# Nanobody designs against a bacterial Nudix hydrolase domain

The target is a bacterial Nudix hydrolase domain-containing protein.

Target sequence: MLKYDKLIRPIAISIIRKNDSILVYERIDDISKEKFYRLVGGCIEFGELSRDALKREFQEELSLEIKNCKLLSTFESIFTFNTVKMHETVFLYASDFKDPNIYNKKNIEGLEGSRKFNAVWISVSDFLNEKYKIYPKEIVQYL

Starting nanobody, numbered sequentially along the chain: EVQLVESGGGLVQAGGSLRLSCVASGIDIEGLQLAWYRQPPGNERDWVATISIFGTYYADSVKGRFTVSRDNAKNTLYLQMNSLEPEDTATYYCWDYKNKIWGQGTLVTVSS

Modelled complex:
């Protein structure tokens, strides 16, 4: 029944750095009530290179351009979210915003489909000491 | 086979200094993200410091007193510990994030 819902999703996500902080947004699992952070990005569409998907997602979600997109790693992430088992192939990038004034904003409003979110700067130390959780967990290796 | 071997632990008086070493074998540490953790007697392992190509990061309890560094030519990670306090008493471990390898640990005891 759920065979076709059990797809491997290719995603492109990016670390954006401001000093010792990275840009993340909060998610909440509606069942477990676990709060966690994610990097901005999204699914790679058919026929789309991961770097182009990353740029498109930043434009779509934040209305911002990124530059200097460097592929750091590819890895797999298997997890449960809202009781659904998820399987992602992750293209992890490091990138910069083209507009340097964005780094002065405390909040960057975003839109993922119809859902509003706020991207915020969180200290790398807060992920390293596990004060806050970031997913996929593999991201920590690249901080 | 990848191994991390800590050394340099010992007994030191409060206010003193100590330098720990973590020698890696089977991997080249250049460019790796590496960390120091510590386990106080009877307690869980706590994060102390991390070094990566992007910088160094420290737990609040050690910031300003401890410095993490590395020497790629010697394939060695260091932790310089200054102004030691009795609360710094612990077994210190190095950690390789990529290979998920712990060292064996080196004991630091800080006496008052």
């Amino acid at each position: 029944m759920l065979k076709y819902d059990k797809l491997i999703r290719p995603i492109a996500i990016s670390i954006i750095r401001k000093n010792d902080s990275i840009l993340v947004y909060e998610r909440i699992d509606d069942i477990s009530k676990e709060k966690f952070y994610r990097l901005v990005g999204g699914c790679i569409e058919f026929g789309e290179l991961s770097r182009d998907a990353l740029k498109r997602e930043f434009q779509e979600e934040l209305s911002l351009e990124i530059k200097n997109c460097k592929l750091l790693s590819t890895f797999e992430s298997i997890f449960t979210f809202n009781t659904v088992k998820m399987h992602e192939t992750v293209f992890l990038y490091a990138s910069d915003f083209k507009d340097p004034n964005i780094y002065n904003k405390k909040n960057i409003e975003g839109l993922e489909g119809s859902r509003k979110f706020n991207a915020v700067w969180i200290s790398v130390s807060d992920f390293l000491n596990e004060k806050y959780k970031i997913y996929p967990k593999e991201i920590v290796q690249y901080l | 086979e990848v191994q991390l071997v800590e050394s340099g632990g010992g007994l030191v008086q409060a206010g003193g200094s100590l330098r720990l070493s973590c020698v890696a074998s089977g991997i080249d540490i250049e460019g790796l993200q590496l960390a120091w953790y510590r386990q106080p007697p009877g307690n869980e392992r706590d994060w102390v410091a991390t070094i990566s190509i992007f910088g160094t990061y420290y737990a609040d309890s050690v910031k300003g007193r401890f410095t993490v560094s590395r020497d790629n030519a010697k394939n060695t990670l260091y932790l310089q510990m200054n102004s030691l306090e009795p609360e710094d008493t612990a077994t210190y471990y190095c950690w390789d994030y990529k290979n998920k390898i712990w060292g064996q640990g080196t004991l630091v005891t800080v006496s008052s």

Every structure and outcome here is computed by a structural model, so the effects are plausible but have not been measured.

## The loops around target residues V140 to L143

Imagine the starting binder with only Q33A, in CDR1, where the glutamine hydrogen-bonds to the backbone of target V140 and rests against Q141. How would affinity compare?

Prediction: Much higher, and this design becomes the incumbent, the best so far. A33 still lies against Q141 and now hydrogen-bonds to it through its own backbone. Binder F54 gains contact with target Y142, binder Y57 trades target D20 for closer contact with L143, and binder Y97 gains a hydrogen bond to the backbone of target L128. The smaller side chain probably lets the surfaces settle together.

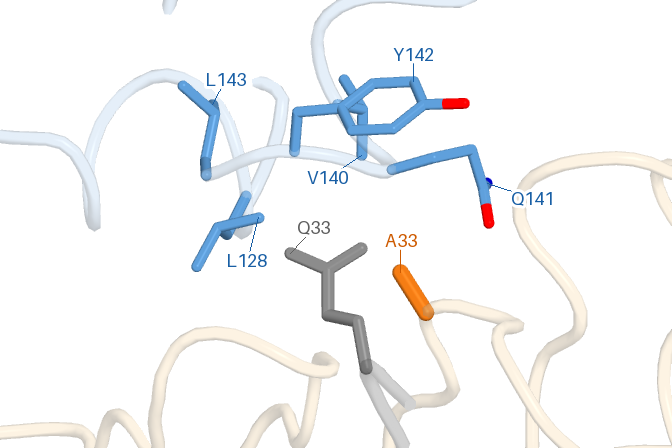
Q33A near target V140 and Q141, with the old side chain gray, the new one orange and target residues blue. Each close-up shows one of several predicted models, with close polar atoms joined by dashes; a bond that most other predictions lack is treated as absent in the text.

In CDR3, binder Y97 lies against target L128 and V140 and hydrogen-bonds to the L128 backbone. If Y97K were made, would binding suffer?

Prediction: Yes, badly. The model finds no reliable placement for the binder, so new contacts cannot be described. A flexible, charged lysine is presumably a poor substitute for a ring on these nonpolar residues.

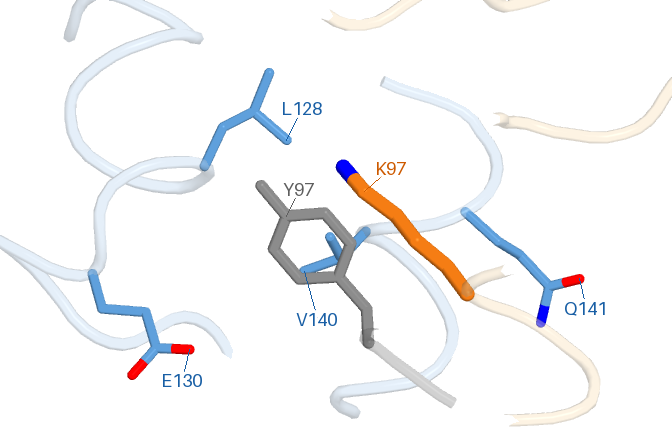
Y97K with target L128, E130, V140 and Q141.

Binder F54, in CDR2, rests on target Y142 and L143, Y97 sits on L128 and V140, and binder K98 grazes Q141. Does combining F54H, Y97I and K98Q hurt binding?

Prediction: Yes, modelled binding suffers greatly, and the pose is uncertain. Losing the tyrosine is a plausible cause, but the three replacements cannot be judged separately.

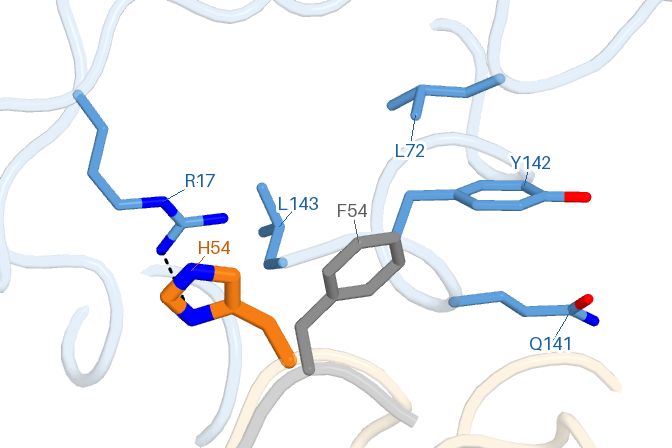
F54H near target R17, Y142 and L143.

Binder E30 has no lasting target contact, S52 brushes Q141 and L143, and F54 meets Y142 and L143. True or false: E30D, S52N and F54Y together strengthen binding.

Prediction: False; predicted binding gets weaker. N52 hydrogen-bonds to the backbone of target V140 and L143, D30 stays clear, and binder I53 reaches Y142. However, Y54 keeps only L143, which binder Y57 no longer packs against. The new hydrogen bonds may not repay the disturbed packing.

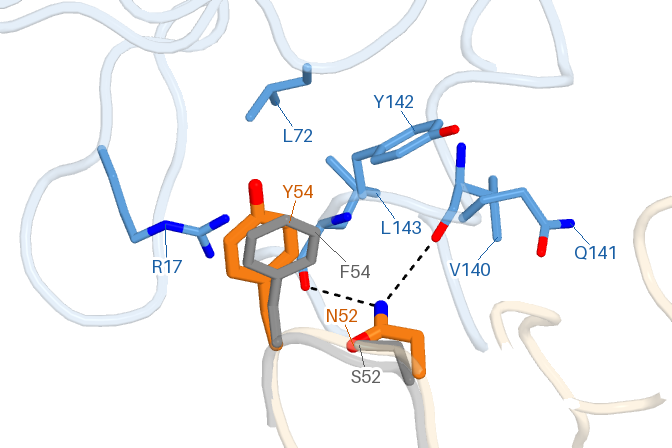
F54Y and S52N near target V140, Q141, Y142 and L143.

Binder A33 sits against target Q141, K98 grazes it, and F54 covers Y142 and L143. Do A33S, F54R and K98S together tighten or loosen the complex?

Prediction: They loosen the modelled complex considerably. S33 adds a hydrogen bond to the Q141 backbone, and S98 only skims that residue. R54 keeps L143 but leaves Y142 and presses against target R17. Repulsion between the arginines is a likely contributor, though this design does not isolate it.

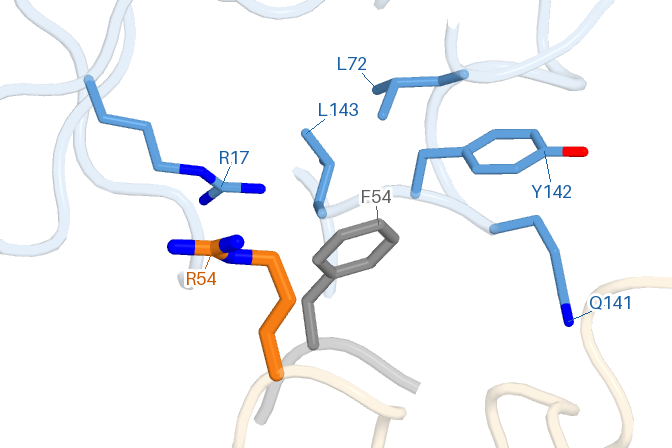
F54R near target R17, Y142 and L143.

## The patch around target L128

Imagine the incumbent with only Y97W, replacing the tyrosine that contacts target L128 and V140. How would affinity compare?

Prediction: Much lower, with no dependable pose. Tryptophan is aromatic, but it is bulkier and lacks the hydroxyl, so it probably cannot reproduce the tyrosine's fit and hydrogen bond.

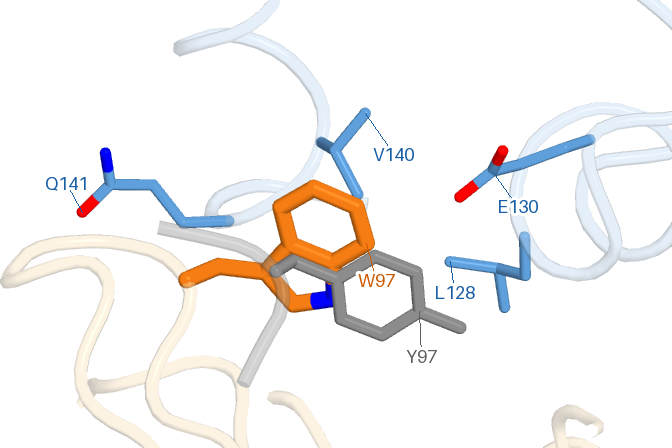
Y97W with target L128, E130, V140 and Q141.

If Y97R were made, exchanging the same ring on target L128 and V140 for arginine, would binding suffer?

Prediction: Yes, severely, and the binder again has no trustworthy placement. Arginine can donate hydrogen bonds, but its charged, mobile side chain seems ill suited to this nonpolar patch.

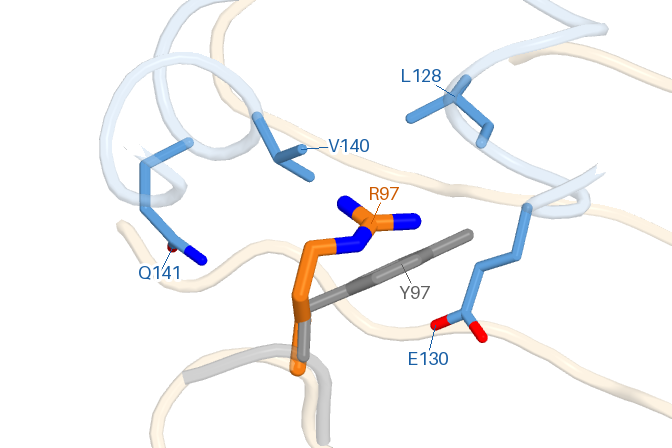
Y97R laid onto the earlier design's pose, with target L128, E130 and V140.

Binder L32 grazes target Q141, T50 rests on L128, and Y97 spans L128 and V140. Does combining L32Q, T50V and Y97H hurt binding?

Prediction: Yes, computed binding is far weaker, and the model cannot settle on a pose. Histidine may be too short to stand in for tyrosine, although the other replacements could share the blame.

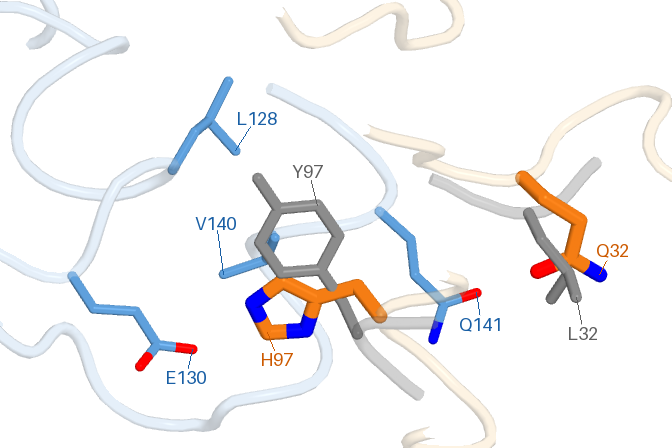
Y97H and L32Q with target L128, V140 and Q141.

## The rim at target K137 and the CDR2 contacts

Binder K100, in CDR3, only just reaches target K137. True or false: K100E strengthens binding.

Prediction: True, predicted binding improves, and this design, carrying Q33A and K100E, becomes the incumbent. E100 forms a salt bridge with K137. Reversing the charge probably turns a mild repulsion into an attraction.

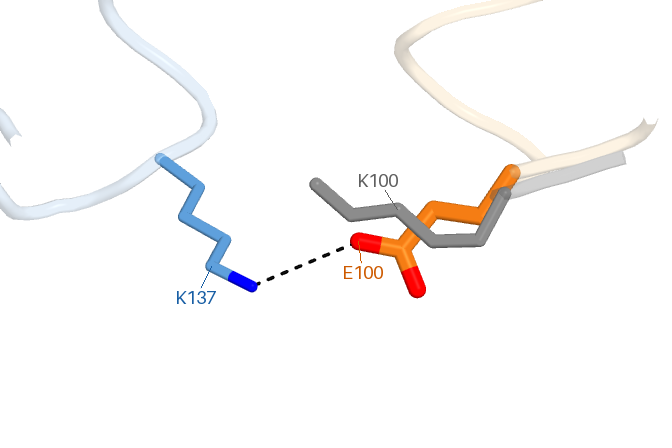
K100E beside target K137.

Binder F54 lies against target Y142 and L143. Does F54Y alone tighten or loosen the complex?

Prediction: Neither; the modelled complex is about as tight, and the incumbent keeps F54. Y54 holds both contacts, while binder A33 loses a contact it has with target V140. The ring appears to do the work, with the hydroxyl adding little. This suggests that E30D or S52N accounts for the earlier setback involving F54Y, although that design lacks K100E.

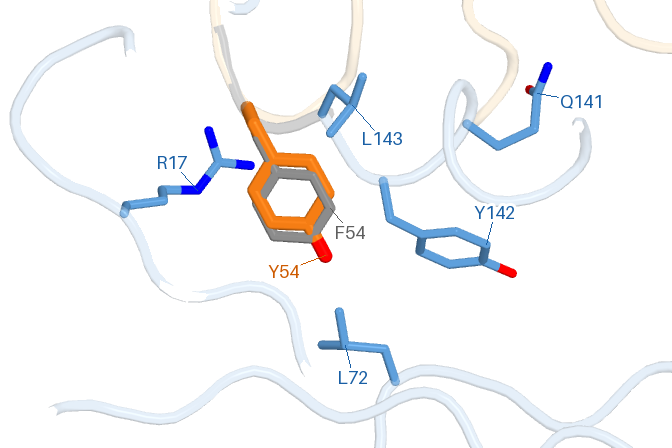
F54Y near target R17, Y142 and L143.

Imagine the incumbent with only K98E, at a CDR3 lysine that lightly touches target Q141. How would affinity compare?

Prediction: Much lower. E98 makes only glancing contact with target K137 and Q141, which does not explain so large a loss. One possibility is that the nearby target E138 disfavors another negative charge.

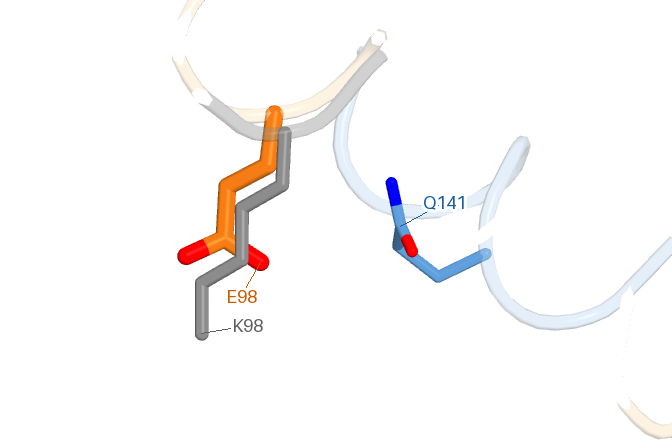
K98E beside target Q141.

Binder S52 hydrogen-bonds to the backbone of target L143, G55 grazes L143, and Y97 sits on L128 and V140. If S52E, G55D and Y97A were made, would binding suffer?

Prediction: Yes, heavily, and no convincing pose emerges. Alanine removes the ring and hydroxyl, while two acids arrive near the target chain's terminal carboxylate at L143. Either could be costly.

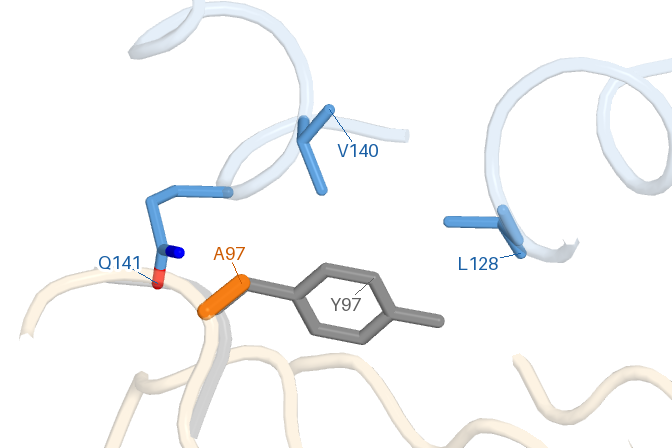
Y97A laid onto the earlier design's pose, with target L128, V140 and Q141.

## CDR3 against target L128 and V140

Binder Y97 still packs against target L128 and V140 and bonds to the L128 backbone. With E100 now present, does Y97W hurt binding?

Prediction: Yes, modelled binding suffers, though by a smaller margin than before. This time a pose forms, with W97 on both residues but without the backbone hydrogen bond. Binder framework residue Y37 gains a hydrogen bond to target E130, apparently too little to compensate.

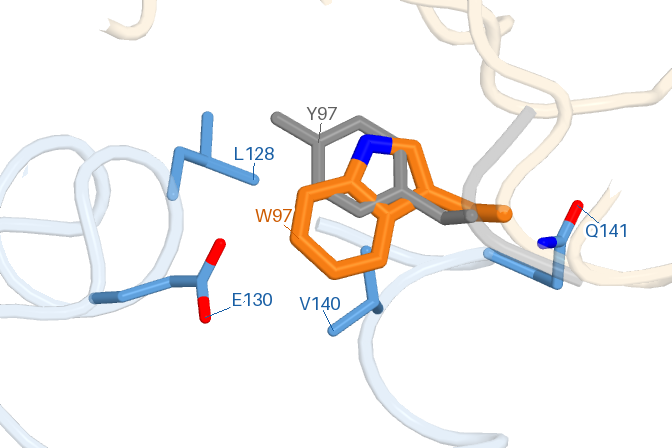
Y97W in the E100 binder, with target L128, E130 and V140.

True or false: Y97L, putting an aliphatic side chain where the ring meets target L128 and V140, strengthens binding.

Prediction: False; predicted binding gets much weaker. L97 touches V140 but loses both the packing and the hydrogen bond with L128. Binder Y37 bonds to target E130, and binder A33 loses V140. Being hydrophobic seems insufficient without tyrosine's reach and hydroxyl.

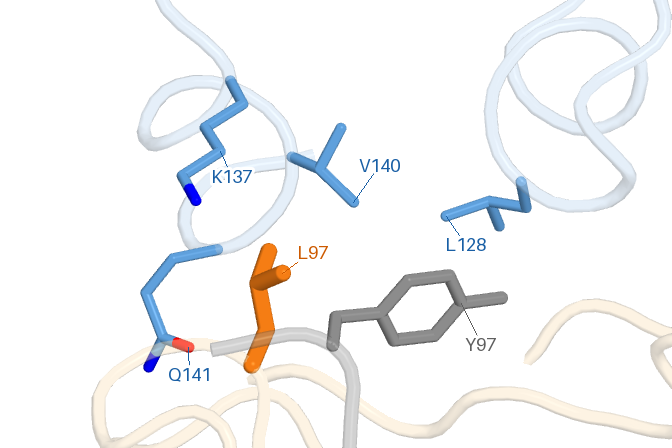
Y97L with target L128, V140 and Q141.

Does Y97S, which keeps a hydroxyl but drops the ring lying on target L128 and V140, tighten or loosen the complex?

Prediction: It greatly loosens the modelled complex. S97 hydrogen-bonds to target Q141 instead and leaves both nonpolar residues. Binder A33 also loses V140, while binder F54 picks up target R17. The hydroxyl probably helps only when a ring carries it to the L128 backbone.

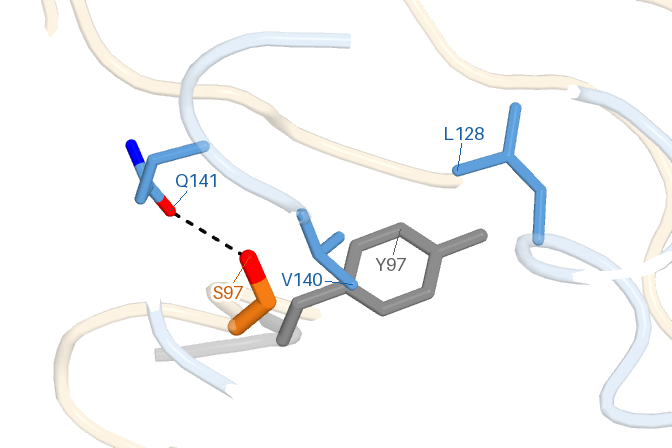
Y97S with target L128, V140 and Q141.

## The surface from target E138 to L143

Binder S52 hydrogen-bonds to the backbone of target L143, while I53 and K98 each brush Q141. Imagine the incumbent with S52T, I53A and K98R. How would affinity compare?

Prediction: Higher, and all three replacements join the incumbent. T52 packs against L143 in place of the hydrogen bond, and A53 still only skims Q141. R98 lies against Q141 and forms a salt bridge with target E138. That charge pairing fits the poor showing of K98E, but the gain belongs to the three together.

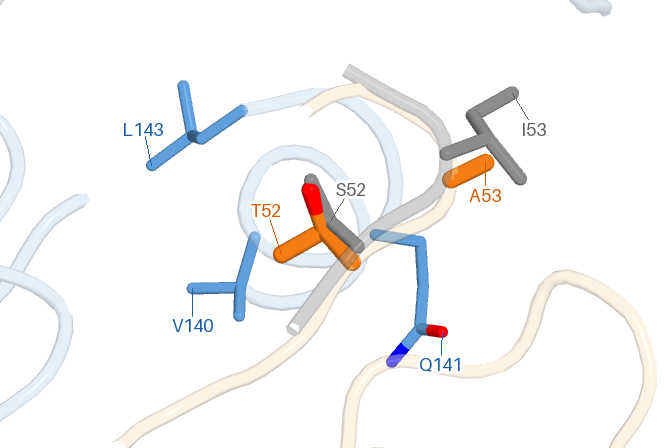
S52T and I53A near target V140, Q141 and L143.

If F54D were made, at the binder ring resting on target Y142 and L143, would binding suffer?

Prediction: Yes, sharply. D54 forms a salt bridge with target R17, and binder T52 gains a hydrogen bond to the L143 backbone, but the ring's two contacts vanish. Nonpolar packing appears to be worth more here than a charge pair, which must compete with water.

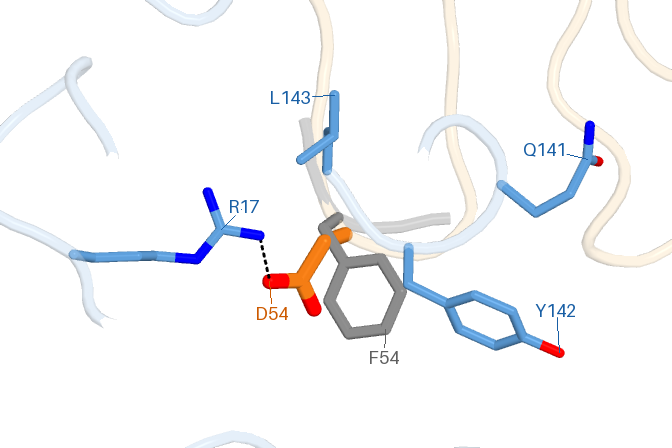
F54D near target R17, Y142 and L143.

Binder L32, in CDR1, makes only faint contact with target Q141. Does L32F hurt binding?

Prediction: Yes, computed binding weakens, and the incumbent stands. F32 touches Q141 no more firmly. Binder R98 loses its packing on Q141, although binder E30 and T52 gain contacts there and binder Y37 bonds to the backbone of target L128. The contacts give no clear explanation; the larger ring may shift the neighboring loops.

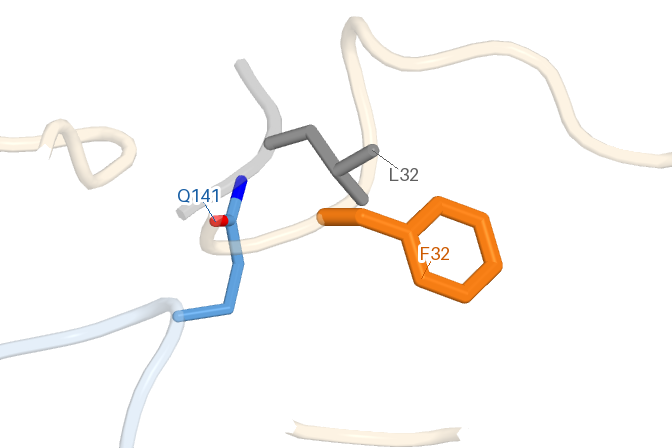
L32F beside target Q141.

## What the predictions favor

The best design carries Q33A, S52T, I53A, K98R and K100E. It has a confidently modelled interface and is predicted to bind far better than the starting nanobody.

Final sequence: EVQLVESGGGLVQAGGSLRLSCVASGIDIEGLALAWYRQPPGNERDWVATITAFGTYYADSVKGRFTVSRDNAKNTLYLQMNSLEPEDTATYYCWDYRNEIWGQGTLVTVSS

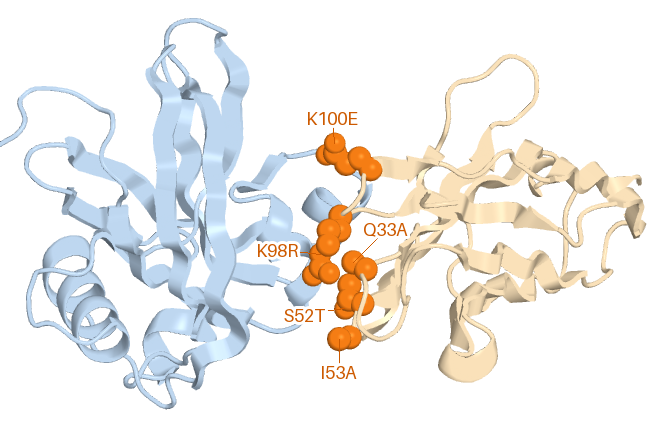
The whole final complex, with the target pale blue, the binder pale orange and side chains that differ from the start as orange spheres.

The predictions favor a binder that covers target L128 and the stretch from V140 to L143. Tyrosine at binder position 97 supplies both a ring for L128 and V140 and a hydroxyl for the L128 backbone, and no alternative tried matches it. Position 33 favors a small alanine close against V140 and Q141. Position 54 favors an aromatic ring on Y142 and L143, with phenylalanine and tyrosine about equal.

Around these, binder W47 packs on target S125, L128 and N129, binder T50 on L128, and binder T52 on L143. Binder Y57 covers V124, L128 and L143 and bonds to the L143 backbone. W47 and Y57 are never varied, so their importance is inferred from contacts alone.

At the rim, the predictions favor complementary charges: glutamate at binder position 100 for target K137 and, less certainly, arginine at 98 for target E138. They disfavor replacing Y97, putting an acid at 98, enlarging L32 to phenylalanine, and trading the ring at 54 for a charge, even one that forms a salt bridge.